Editing a minibinder against a PemK/MazF family toxin

The target was a type II toxin-antitoxin system PemK/MazF family toxin from Bacillaceae: MTKHTISSDYKLELGKVYTAFVVFGTNHTEGKRRPVIIFQNQENNKITAFQVSSKIDTPFNKKFGYKIKDWEETGLKKPSVANLHPKDLLELEASDLKVIVGELTDRDKVGLLEKYITVQKKIQRENEFER

The starting binder had 76 residues: MSKEEKKKLAKFIKDMLLVIVSMAVYHLFKEARKIMKKNGIKDKKKIEEIEDGIEEALFKLLKKMWKEVDEYAKNN

The binder's two helices lay against a helical stretch of the target, where nonpolar V110, L113 and I117 sat among charged D106, K109, E114, K121, R125 and E128. All structures and binding outcomes here were computed, not measured. Each variant was made from the best design so far, the incumbent, and compared with it. Edits always name binder residues.

The first variant combined V25→D in helix 1, where valine touched target I117, with W66→E in helix 2, where tryptophan covered target D106 and V110. Predicted binding deteriorated sharply. No reliable pose emerged, plausibly because charges are costly to bury against nonpolar surface.

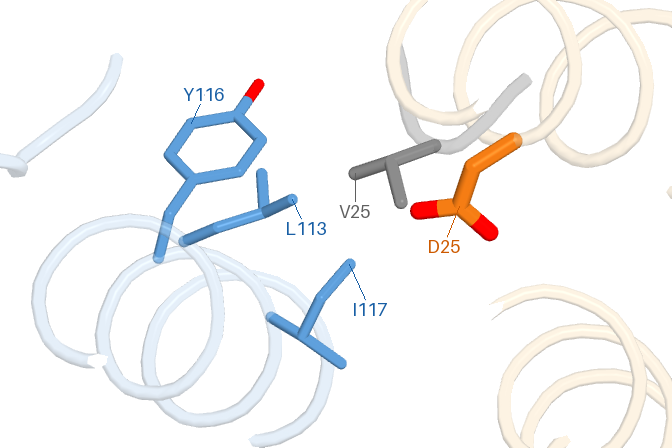
V25→D overlaid on the earlier pose near target L113, Y116 and I117, with the old side chain gray, the new orange and target residues blue. In every panel, a dashed line is a polar contact in that particular model; only those that persist from model to model count as bonds in the text.

In helix 1, F29→L replaced a ring lying against target I117, Q120, K121 and Q124, and K37→R replaced a lysine paired with target E128. The computed effect was about neutral, and the incumbent stayed. Leucine only grazed I117, while arginine kept the salt bridge and added packing, perhaps compensating.

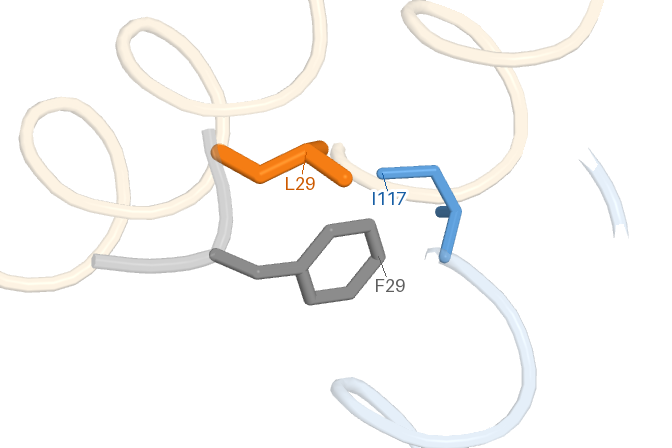
F29→L beside target I117, with the old binder overlaid on the new pose.

L18→E changed a helix 1 leucine resting on target L14 and K109, while F59→W enlarged a helix 2 ring against target L113, E114 and I117. Recognition was predicted to deteriorate greatly. There was no dependable pose; a buried charge or the extra bulk could have been responsible.

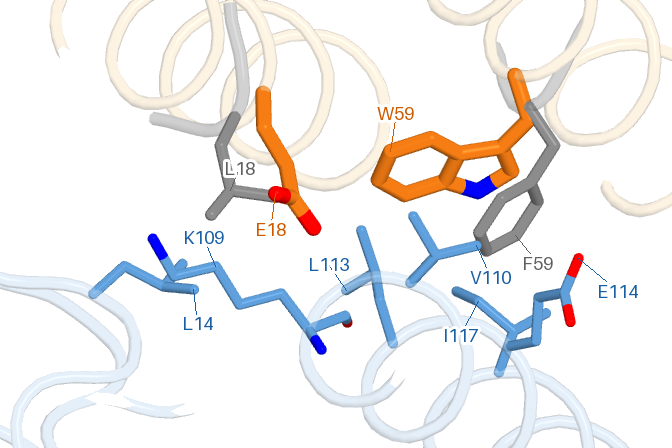
F59→W and L18→E overlaid on the earlier pose near target L14, K109, L113, E114 and I117.

E55→Q neutralized a helix 2 glutamate that touched target I117 and paired with target K121, and F59→I shrank the ring one turn away. The edits boosted predicted affinity, giving a new incumbent. Glutamine packed against both partners and hydrogen-bonded to target T118 and K121, isoleucine touched target E114, and binder L18, S22 and V25 gained contacts. The helices may have seated better, though neither edit was tested alone.

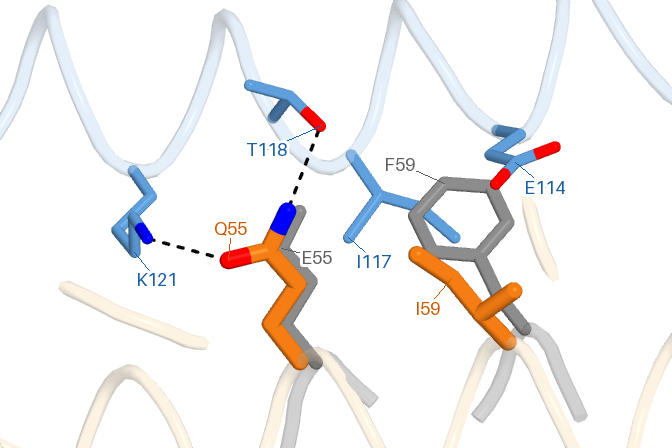
E55→Q and F59→I near target E114, I117, T118 and K121, with the old binder overlaid on the new pose.

L18→I and F29→V altered the leucine now on target L14, K109 and L113 and the ring on target I117, Q120 and K121. Modelled binding fell far below the incumbent's. Isoleucine lost L113 and valine made no lasting contact, suggesting that these side chains, branched close to the backbone, lacked the shape or reach.

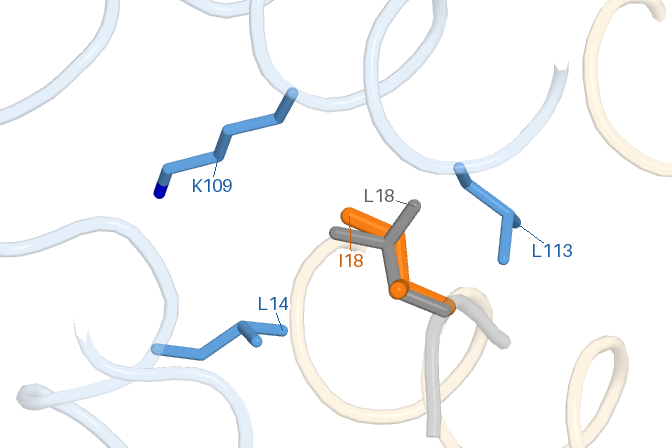
L18→I beside target L14, K109 and L113.

In helix 1, F12→N replaced a ring on target L12, and K30→P a lysine grazing target Q124. The predicted effect was detrimental. Asparagine lost the L12 contact, and proline, though still grazing Q124, may have strained the helix.

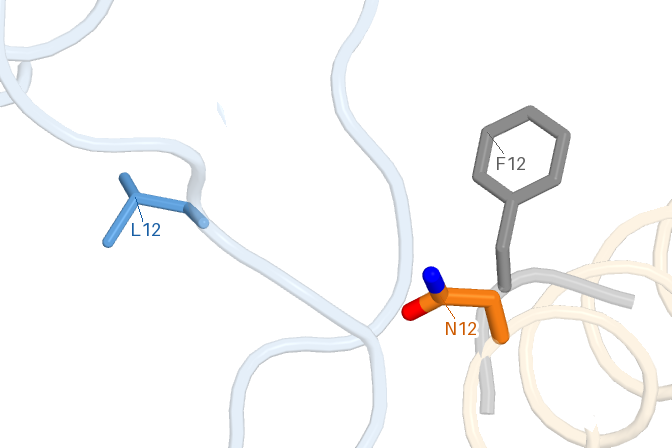
F12→N beside target L12.

L18→V shortened the leucine on target L14, K109 and L113, while K44→L changed a helix 2 lysine without a stable partner. Recognition was expected to deteriorate. The new leucine reached target F129, but valine lost K109 and binder V21 lost L113, which may have outweighed that gain.

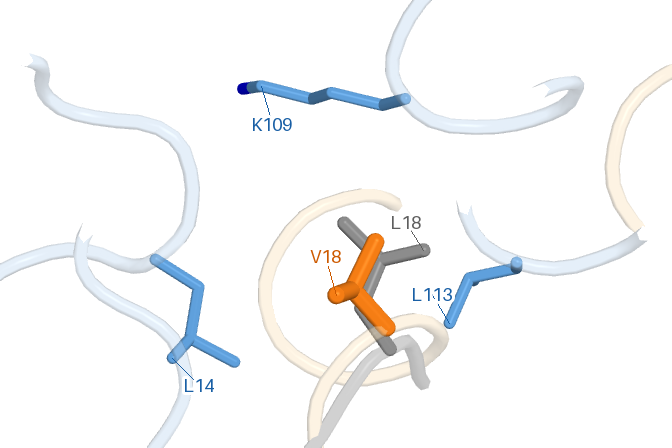
L18→V beside target L14, K109 and L113.

R33→K replaced a helix 1 arginine that touched target Q124 and paired with target E128, close to target R125. It came with D43→T, at a helix 2 position without lasting contact. Computed affinity rose, and this variant became the incumbent. Lysine only brushed Q124 and threonine stayed unengaged, but binder Y26, F29 and M36 gained packing on target Q40, Y116 and Q124, respectively, while some packing on target L113 and F39 disappeared. Less repulsion from R125 is one possible reason.

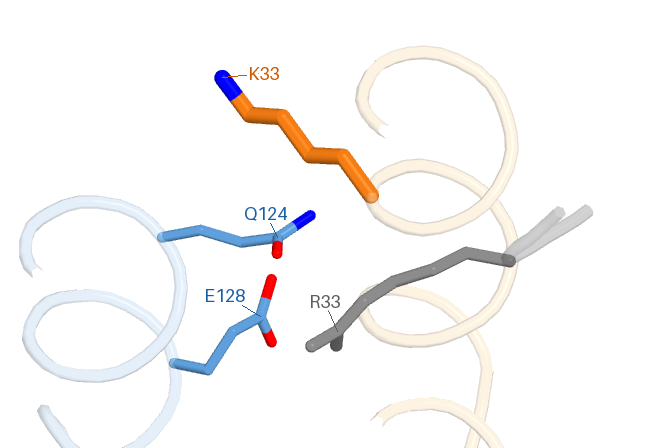
R33→K near target Q124 and E128, with the old binder overlaid on the new pose.

In helix 1, M23→Q changed a methionine grazing target Q40, and Y26→A removed a ring that lay on Q40 and hydrogen-bonded to target Q42. Predicted binding dropped steeply. Neither new residue held a contact, and binder V25 and F29 lost target Y116, suggesting that the surrounding patch loosened.

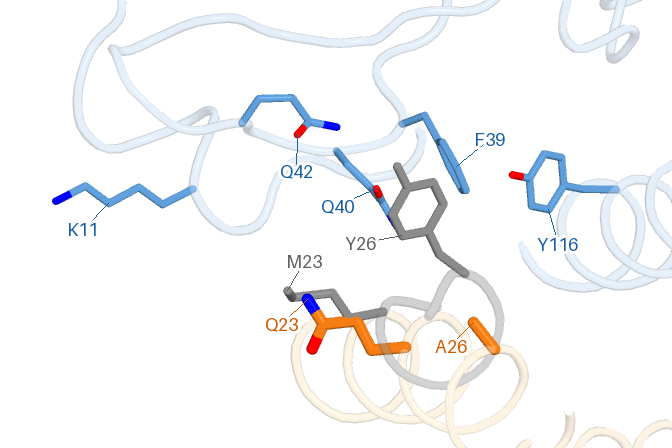
Y26→A and M23→Q near target F39, Q40, Q42 and Y116.

Y26→F removed the hydroxyl bonded to target Q42, and K74→E reversed an unengaged charge in helix 2. The modelled effect was unfavorable. Phenylalanine still touched target Q40 and glutamate found no partner, making the lost hydrogen bond a likely cause.

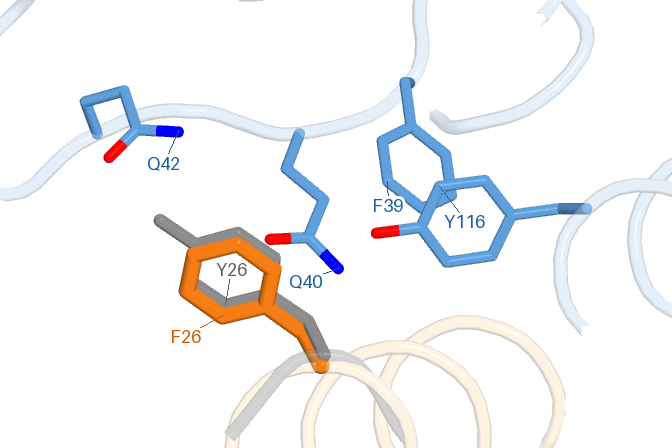
Y26→F near target F39, Q40, Q42 and Y116.

Y26→F was then combined with K44→E, at a lysine that now paired with target E128. Recognition was predicted to deteriorate severely. Phenylalanine packed against target F39, Q40 and Y116, but the salt bridge vanished and binder E48 lost target R125. Comparison with the previous variant suggests that reversing this charge added a cost.

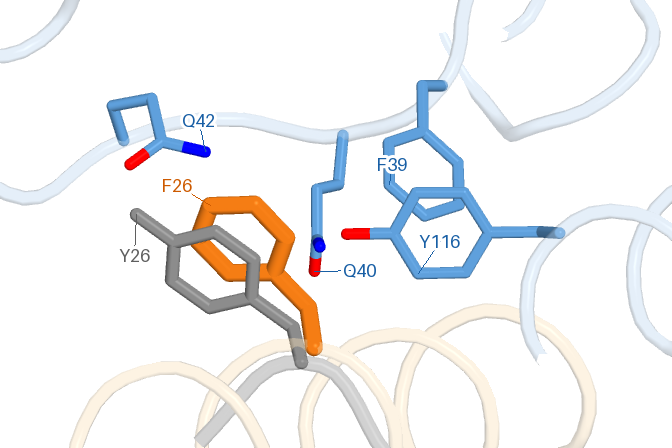
Y26→F among target F39, Q40, Q42 and Y116.

S22→G removed a helix 1 serine lightly touching target L14, F39, Q40 and L113, and W66→M replaced the ring on target D106, K109 and V110. The pair roughly spared predicted affinity but was not carried forward. Glycine grazed L113, and methionine retained D106 and V110, apparently an adequate nonpolar substitute.

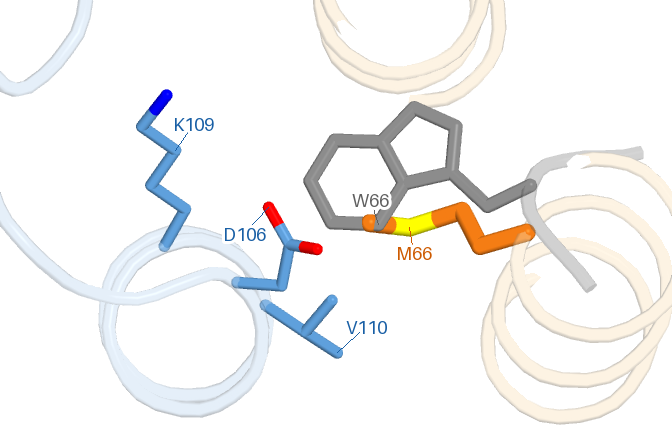
W66→M beside target D106, K109 and V110.

K11→A removed a helix 1 lysine paired with target E103, while L18→E changed the leucine on target L14 and K109. Computed binding deteriorated greatly. As in the earlier variant with L18→E, no credible pose emerged, consistent with this spot rejecting a negative charge.

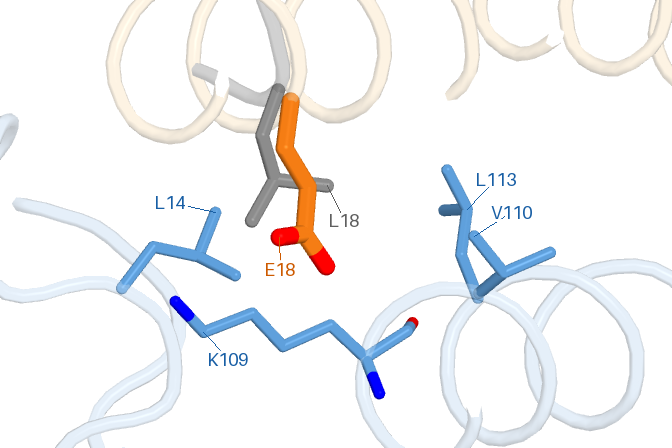
L18→E overlaid on the earlier pose near target L14, K109, V110 and L113.

S22→G, at the lightly engaged serine, was paired with Y26→M, at the tyrosine on target Q40 and Q42. The predicted effect was strongly detrimental. Methionine touched target Q120 instead. Since glycine had been tolerated alongside W66→M, losing tyrosine seemed the likelier cause.

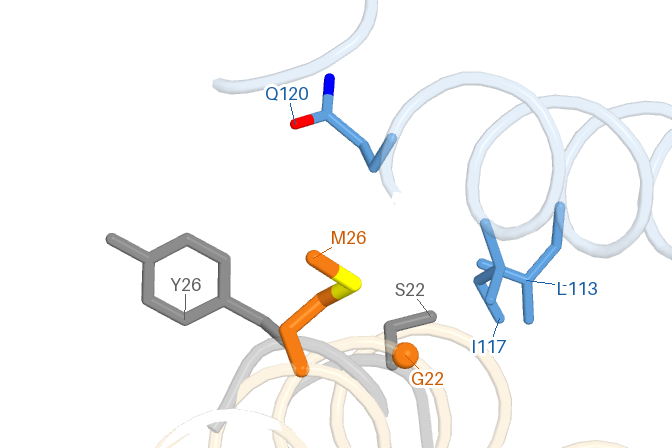
Y26→M and S22→G near target L113, I117 and Q120, with the old binder overlaid on the new pose.

In helix 2, E48→H changed a residue against target R125, and I59→K one against target L113, E114 and I117. Recognition was expected to weaken. Histidine kept R125, while lysine kept E114 and hydrogen-bonded to target T118. The pose shifted, possibly because the nonpolar contacts with L113 and I117 were lost.

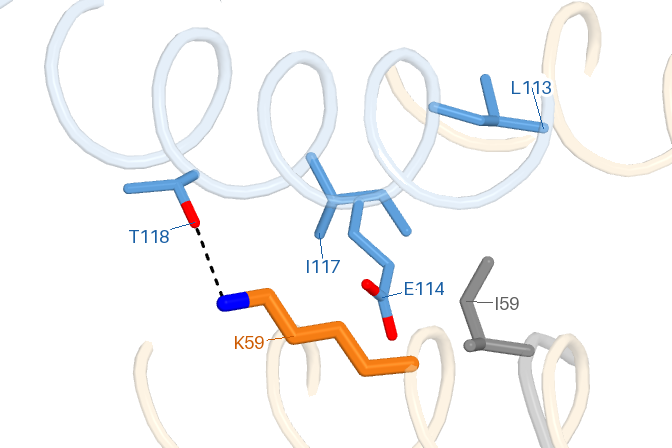
I59→K near target L113, E114, I117 and T118.

K33→L replaced the lysine brushing target Q124, and D70→R reversed a helix 2 charge near the like-charged target D106. The edits heavily compromised predicted affinity. Leucine still brushed Q124 and arginine gained a salt bridge with D106, so the contacts did not explain the result.

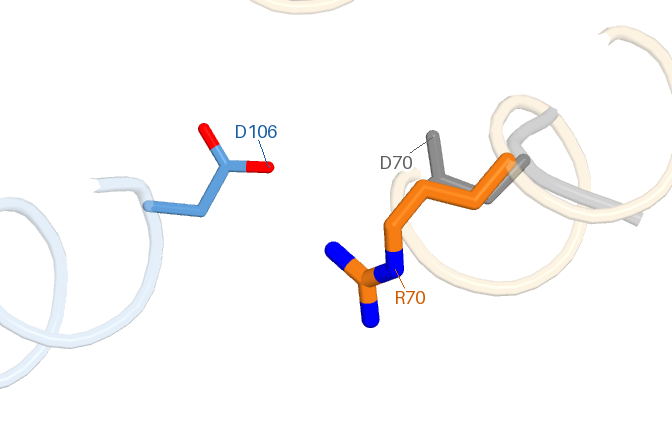
D70→R beside target D106.

L18→V and W66→D changed the leucine on target L14 and K109 and the tryptophan on target D106, K109 and V110. Modelled binding fell sharply, with no reliable pose. Valine had allowed a pose before, which suggests that aspartate near acidic D106 and nonpolar V110 did further harm.

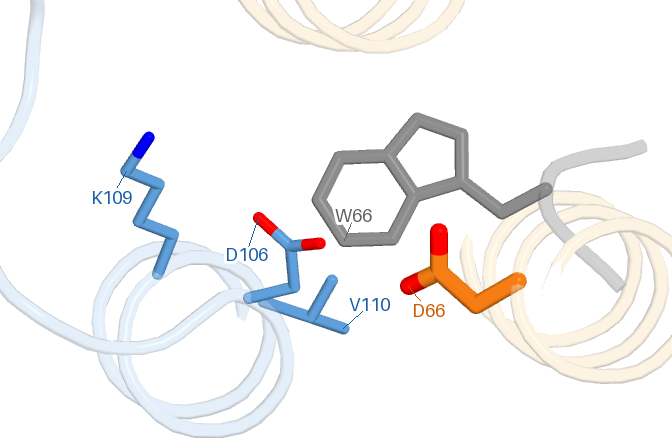
W66→D near target D106, K109 and V110.

S22→G and M23→E altered neighbors that both grazed target Q40. The computed effect was strongly unfavorable. Glycine only brushed target L113, glutamate held no contact, and binder V19, V25 and Y26 lost packing. Those same losses accompanied the neutral S22→G variant, so they did not account for the drop.

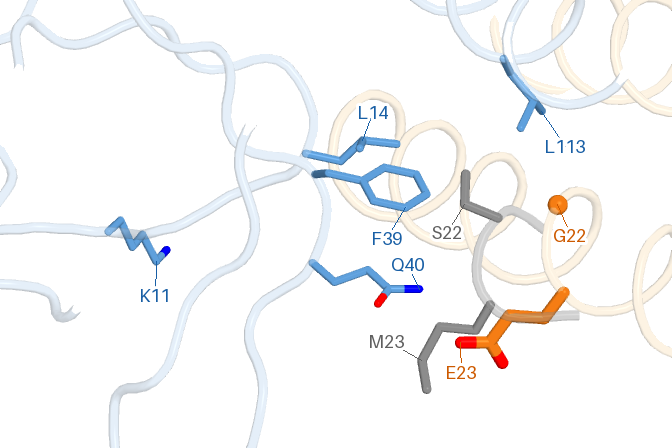
S22→G and M23→E near target K11, L14, F39, Q40 and L113.

The best design carried R33→K, D43→T, E55→Q and F59→I, and was predicted to bind far better than the start, with a confidently modelled interface: MSKEEKKKLAKFIKDMLLVIVSMAVYHLFKEAKKIMKKNGIKTKKKIEEIEDGIQEALIKLLKKMWKEVDEYAKNN

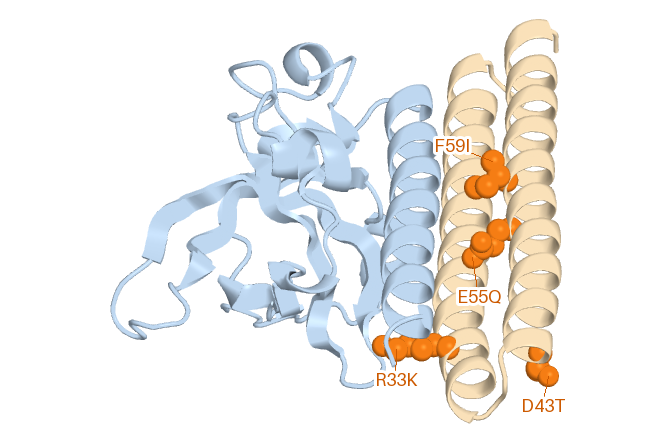
The final complex, with the target pale blue, the binder pale orange and side chains that differ from the start as orange spheres.

Against this target, the predictions favor a nonpolar core: binder L18 on target L14 and K109, binder V25 and F29 on target Y116 and I117, binder I59 on target L113 and I117, and tryptophan or perhaps methionine at binder position 66 over target V110. Around it they favor polar partners: binder Y26 for target Q40 and Q42, binder Q55 for target K121, binder K44 for target E128, and acidic binder residues facing target R125. They disfavor charge at binder positions 18, 25, 59 and 66, replacing L18 or Y26 even conservatively, and proline within helix 1. Because edits came in pairs, each single-position preference remains an inference.